Side-chain replacements in a minibinder against a Streptomyces carrier domain-containing protein

The target was a carrier domain-containing protein from Streptomyces.

Target sequence: MDAEREARIAEVAVKARPLWAEHRDSGVLQEFLKEIGCDSVDAVMVTRQVVKCSLGEAQEMFLTAPCRATELAAHNALMDALERSQGAT

Starting binder: QNFNFKSKEEVREVVKEIVEKIAKYFKENGDSPLLKEAFLLFLLEILEIVSKQNPKFKEVFIEALKEFSAKSSLVSPETINSLFKLV

The two are predicted to dock like this:
Amino acid sequence: MDAEREARIAEVAVKARPLWAEHRDSGVLQEFLKEIGCDSVDAVMVTRQVVKCSLGEAQEMFLTAPCRATELAAHNALMDALERSQGAT
Amino acid sequence: QNFNFKSKEEVREVVKEIVEKIAKYFKENGDSPLLKEAFLLFLLEILEIVSKQNPKFKEVFIEALKEFSAKSSLVSPETINSLFKLV
């Protein structure tokens, strides 16, 4: 159900908020989110809520974290695919 | 990508193109969980941009995404609804 994702984000944010308050470190936050098994959408939305930043800023924090190199590669592959197709008109 | 929409029809056409291109990419290259999650983040980013431009375009985007994703089974209606609520 749709409510499960929203509830999961809220639950994780409760746990992540003290960690962010203490360290104020993007790498520490993203490692925590990875260790507890958040998918990419949940991790970005928790980041946005906890850091109180824009969605774009949260995505940048997520994608540039050292522990997220695999996710960055997938992001870049998709962006390349979309750009190649658009440019090939 | 810079998304600046001028009409509901333009929103609908862009969604159609995105869904068709990504469905083709997944068919040709596989649709690993990593790639699916990357796609959802991309959709979330665009949805945020669209919503800030015009709240009515948010609804058009979601309806188009459901329509075109049903043909390719790219994203479930439940997942699409969850993105809508997050933005």

All structures and all effects on binding described here were computed, not measured.

Step 1. With glutamate in place of Lys21 and arginine in place of Phe42, the design was a poorer predicted binder than the starting baseline. Position 21, in the binder's first helix, kept target Ser85, and position 42, in the second, kept target Met79, but both lost target Leu82. Charge beside these nonpolar residues may have been costly.

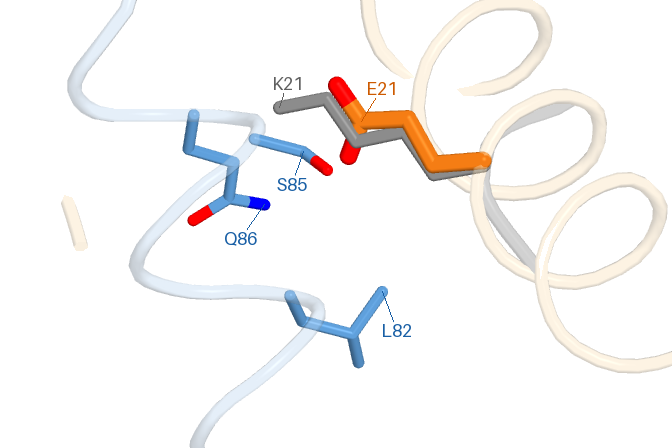
Glutamate in place of Lys21 near target Leu82, Ser85 and Gln86, with the old side chain gray, the new one orange and target residues blue. Throughout, dashed lines are the polar contacts of just the one model drawn; only those that persist from model to model count as bonds in the text.

Step 2. Tyrosine in place of Leu41, with methionine in place of Leu44, was predicted to weaken binding greatly. Leu41 had rested against target Ser40, Val41, Val44 and Phe62; tyrosine left the first two and reached Leu63 and His75. Methionine kept target Met45 and Leu55 and added Val44 and Gln59. The wider contacts did not explain the decline, though the ring may have fitted poorly.

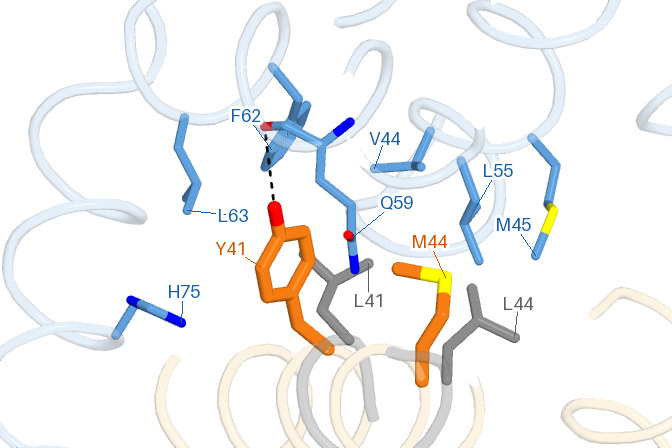
Tyrosine and methionine in place of Leu41 and Leu44, with target Val44, Met45, Leu55, Phe62 and His75.

Step 3. Glutamate in place of Leu35 and aspartate in place of Leu86 were strongly disfavored by the calculation. Leu35 had touched target Ala74, while Leu86, in the fourth helix, had lain against target Ile9 and Met45. Neither acid made a lasting contact, as might be expected of carboxylates facing nonpolar surfaces.

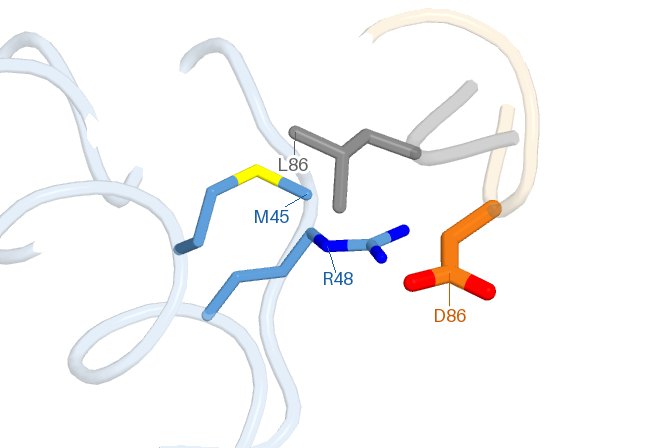
Aspartate in place of Leu86 near target Met45 and Arg48, with the old binder overlaid on the new pose.

Step 4. The design with phenylalanine in place of Tyr25 and serine in place of Leu44 ranked worse. The new ring kept target Ala81 and added Ala77 and Leu78, whereas serine only grazed target Met45 and Leu55, which leucine had covered. That lost packing was the likelier cause, though it was not isolated.

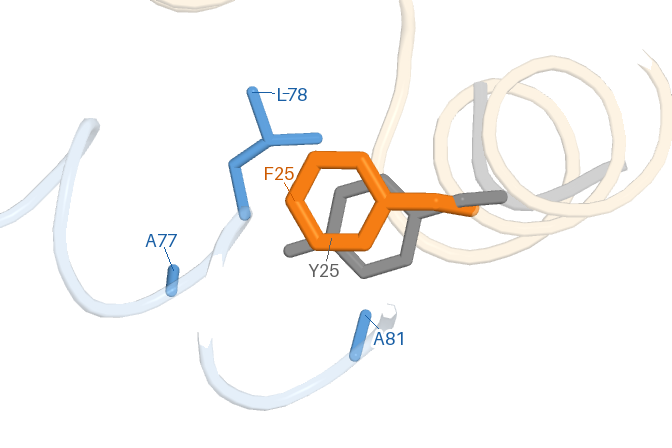
Phenylalanine in place of Tyr25, with target Ala77, Leu78 and Ala81.

Step 5. Methionine in place of Phe26 and aspartate in place of Glu78 left the ranking essentially unchanged, and the baseline was kept. Position 26 gave up a marginal contact with target Leu78, and either acid at position 78 only brushed target Asp2. Both positions appeared peripheral.

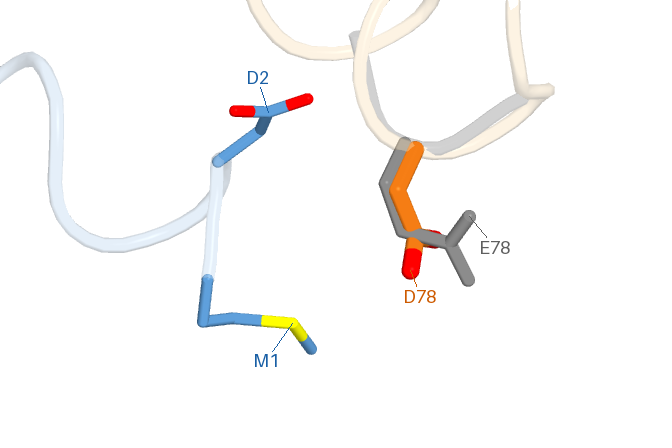
Aspartate in place of Glu78, with target Met1 and Asp2.

Step 6. Isoleucine in place of Leu34, together with valine in place of Leu41, was predicted to be harmless but offered no gain. Isoleucine held target Glu71 and released Thr70. The valine lost target Phe62 but stayed against Ser40, Val41 and Val44, and binder Glu48 gained a salt bridge with target Arg48. A smaller aliphatic side chain seemed acceptable at position 41.

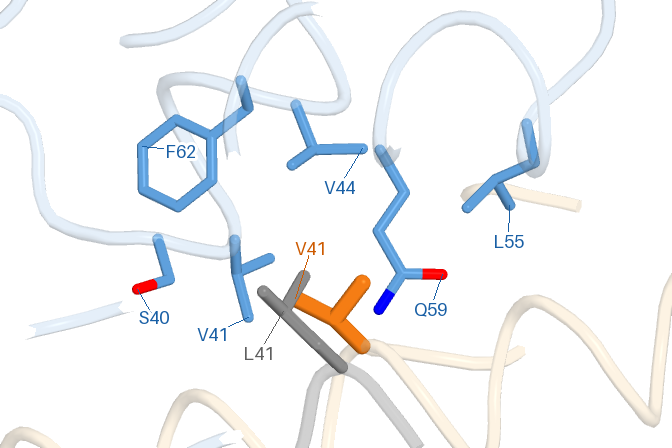
Valine in place of Leu41, with target Ser40, Val41, Val44, Gln59 and Phe62.

Step 7. Glutamine in place of Leu35 and lysine in place of Glu45 were predicted to be harmful. Glutamine lost target Ala74, as glutamate had, suggesting that even an uncharged polar group suited this spot poorly. Lysine lay against target Gly56, where Glu45 had only skirted Leu55 and Gln59; its share in the result was unclear.

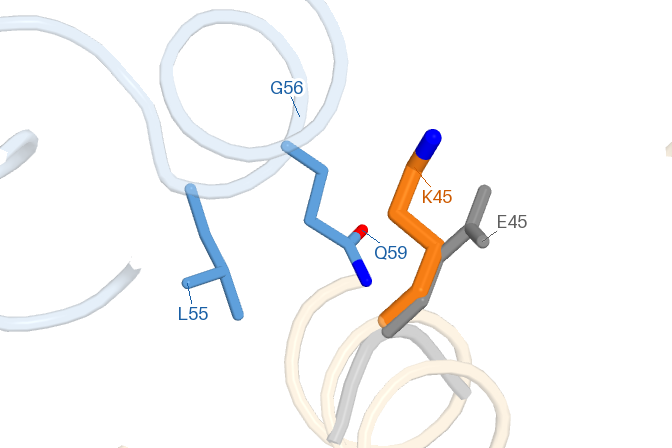
Lysine in place of Glu45, with target Leu55, Gly56 and Gln59.

Step 8. Valine in place of Ile22 and arginine in place of Lys85 made no appreciable difference to the ranking. Valine preserved the contacts with target Leu78 and Leu82. Arginine lost target Asp2 but formed a salt bridge with Glu6, so both replacements retained the original chemistry. Neither was adopted.

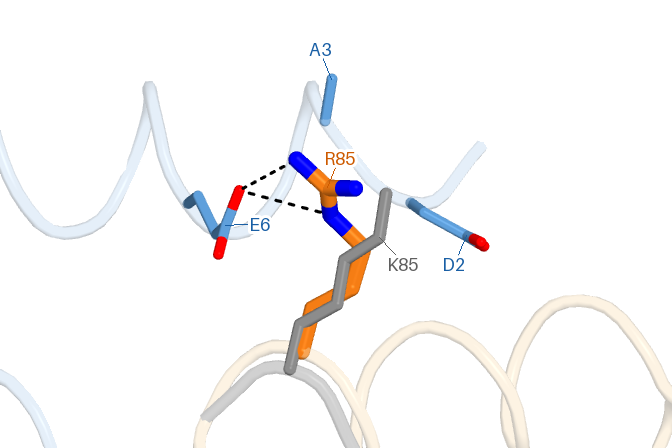
Arginine in place of Lys85, with target Asp2, Ala3 and Glu6.

Step 9. Isoleucine in place of Leu34 with phenylalanine in place of Leu41 gave a much poorer predicted binder. Isoleucine kept only target Thr70. Like tyrosine, phenylalanine left target Val41 and reached Leu63 and His75, and binder Glu37 lost a hydrogen bond to target Ser40. Because step 6 differed only in having valine at position 41, the penalty pointed to the ring, probably too bulky for this site.

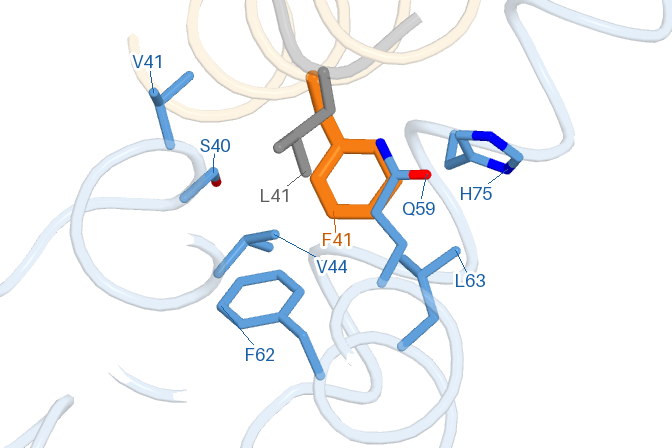
Phenylalanine in place of Leu41, with target Val41, Val44, Phe62, Leu63 and His75.

Step 10. Glutamine in place of Leu40 and valine in place of Phe42 were predicted to strengthen binding, and both entered the baseline. Glutamine largely gave up leucine's contact with target Val41. Valine kept target Met79 and exchanged Leu82 for His75 and Leu78, while binder Glu45 gained a hydrogen bond to target His75. The compact side chain may have let the helices settle together, but the replacements were not tested separately.

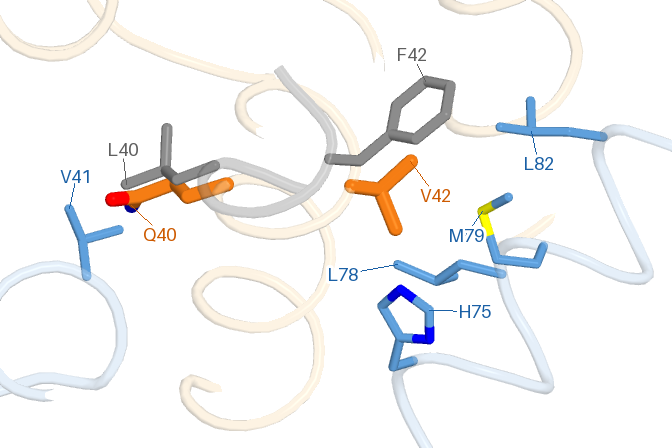
Valine and glutamine in place of Phe42 and Leu40, with target Val41, His75, Leu78, Met79 and Leu82.

Step 11. With serine in place of Glu45 and threonine in place of Ser72, the design ranked level with the new baseline, which was retained. Serine traded the hydrogen bond to target His75 for one to Gln59, plausibly an even exchange. Position 72, in the third helix, had no steady contact in either form.

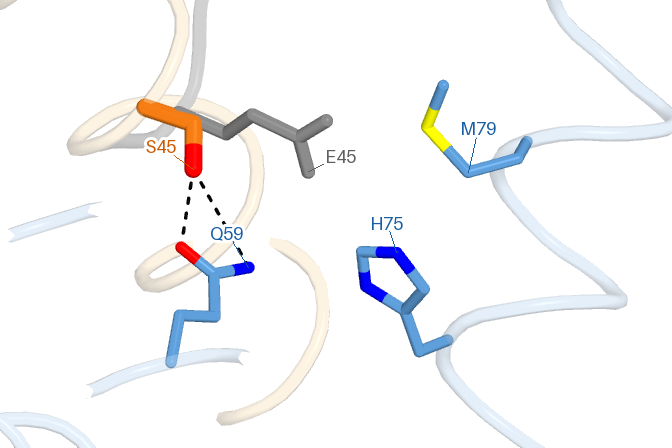
Serine in place of Glu45, with target Gln59, His75 and Met79.

Step 12. The calculation disfavored glutamate in place of Leu35 combined with proline in place of Ser82. Leucine's now faint contacts with target Ala74 and Leu78 disappeared. Proline, lacking a hydroxyl, lost serine's hydrogen bonds to target Asp2 and Arg5, and may also have strained the fourth helix.

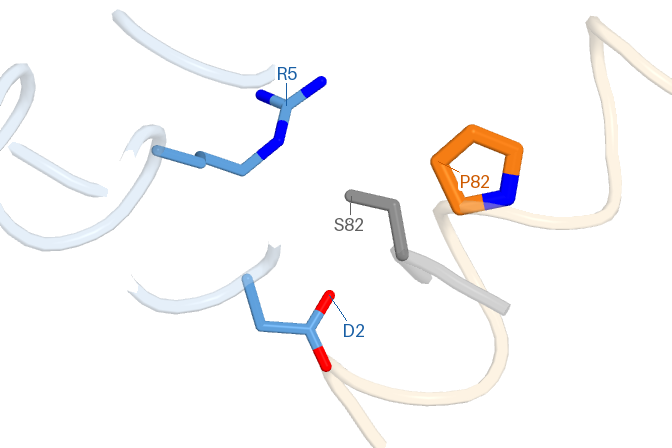
Proline in place of Ser82, with target Asp2 and Arg5.

Step 13. Glycine in place of Lys21 and isoleucine in place of Leu86 were predicted to be neutral and were not kept. Glycine lost lysine's packing and hydrogen bond with target Leu82, suggesting that these were dispensable. Isoleucine exchanged target Arg5 for Leu55 while keeping Met45 and a backbone hydrogen bond to Arg48, thus preserving a nonpolar contact that aspartate had lost.

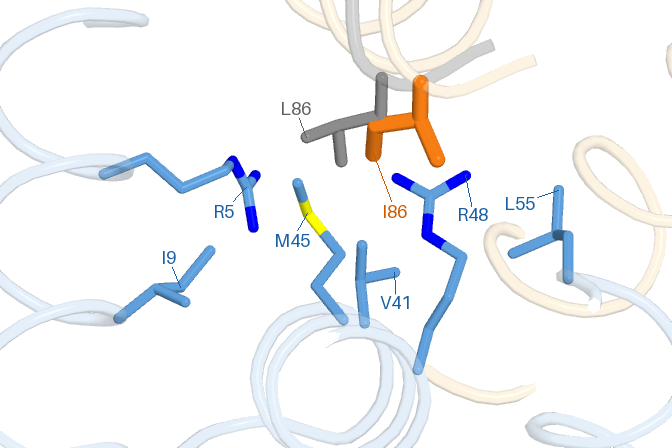
Isoleucine in place of Leu86, with target Arg5, Met45, Arg48 and Leu55.

Step 14. Phenylalanine in place of Lys21, with arginine in place of Lys85, ranked worse. The ring covered target Ala81, Leu82 and Ser85 but could not replace lysine's hydrogen bond, and binder Ile22 lost target Leu82. Position 85 remained marginal. Since glycine at 21 and arginine at 85 had each appeared in neutral steps, the ring may have crowded its neighbor.

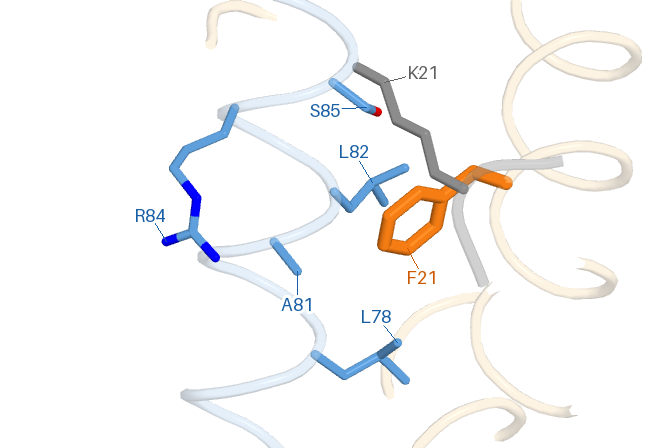
Phenylalanine in place of Lys21, with target Ala81, Leu82 and Ser85.

Step 15. Phenylalanine in place of Tyr25 and leucine in place of Phe39 gave a better predicted binder, which became the baseline. Without the hydroxyl, the ring added target Ala77 to Leu78 and Ala81. Leucine settled against target Leu78, which Phe39 had only grazed. Closer nonpolar packing was a plausible reason, although neither replacement could be credited alone.

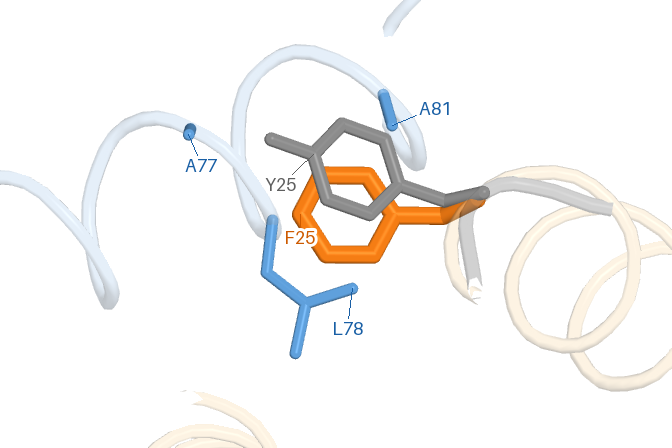
Phenylalanine in place of Tyr25, beside target Ala77, Leu78 and Ala81.

Step 16. Methionine in place of Leu44 and serine in place of Glu45 were predicted to be harmless, leaving the baseline as it was. Methionine kept target Leu55 and added Val41, and serine again bonded to target Gln59 instead of His75. This tolerance suggested that tyrosine had been the main liability in step 2.

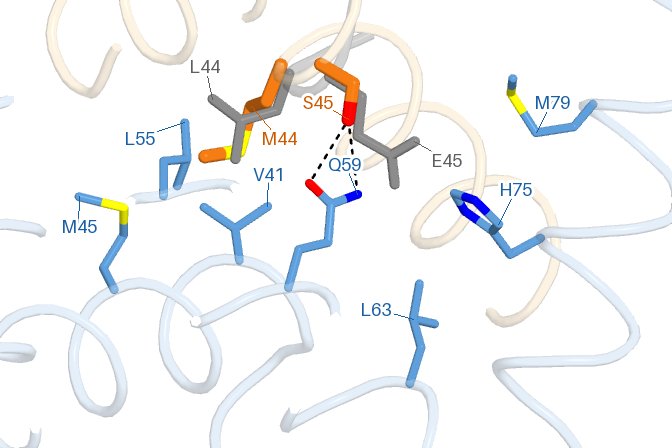
Methionine and serine in place of Leu44 and Glu45, with target Val41, Leu55, Gln59 and His75.

Step 17. Methionine in place of Leu44 with threonine in place of Ser72 ranked about the same as the baseline. Methionine again spanned target Val41 and Leu55, apparently filling leucine's nonpolar role, and position 72 still made no steady contact. Neither was carried forward.

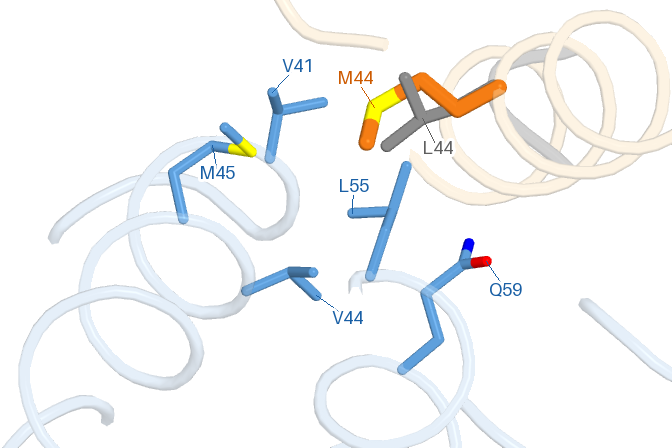
Methionine in place of Leu44, with target Val41, Met45 and Leu55.

The best design came from step 15 and carried Phe25, Leu39, Gln40 and Val42. It ranked better than the starting binder, and its interface was predicted with confidence.

Final binder: QNFNFKSKEEVREVVKEIVEKIAKFFKENGDSPLLKEALQLVLLEILEIVSKQNPKFKEVFIEALKEFSAKSSLVSPETINSLFKLV

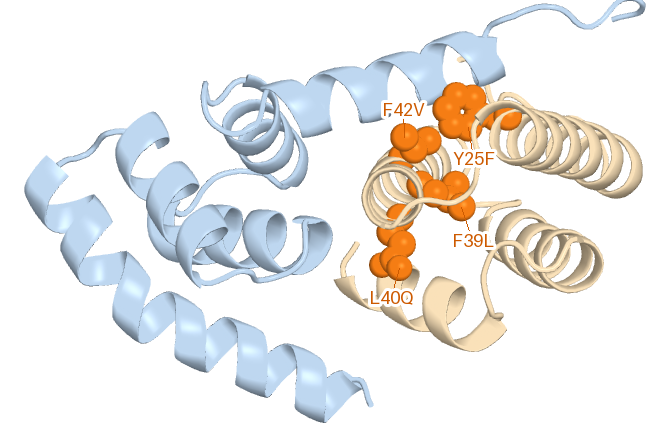
The final complex, with the target pale blue, the binder pale orange and side chains that differ from the start as orange spheres.

The predictions favored nonpolar side chains of the right size. Binder Ile22, Phe25, Leu34, Ala38, Leu39 and Val42 covered the target helix running from Thr70 to Leu82, and both gains included exchanging a second-helix phenylalanine for a smaller aliphatic residue. Position 41, near target Phe62, suited leucine or valine; position 44, on target Leu55, leucine or methionine; and position 86, on target Met45, leucine or isoleucine. Among polar contacts, binder Glu37 bonded to target Ser40, Lys85 paired with target Asp2, and position 45 accepted glutamate or serine as a hydrogen-bonding residue.

The calculation most clearly disfavored an aromatic ring at binder position 41. On the less certain evidence of paired replacements, it also argued against polar residues at 35, serine at 44, aspartate at 86, arginine at 42, lysine at 45, proline at 82, and glutamate or phenylalanine at 21.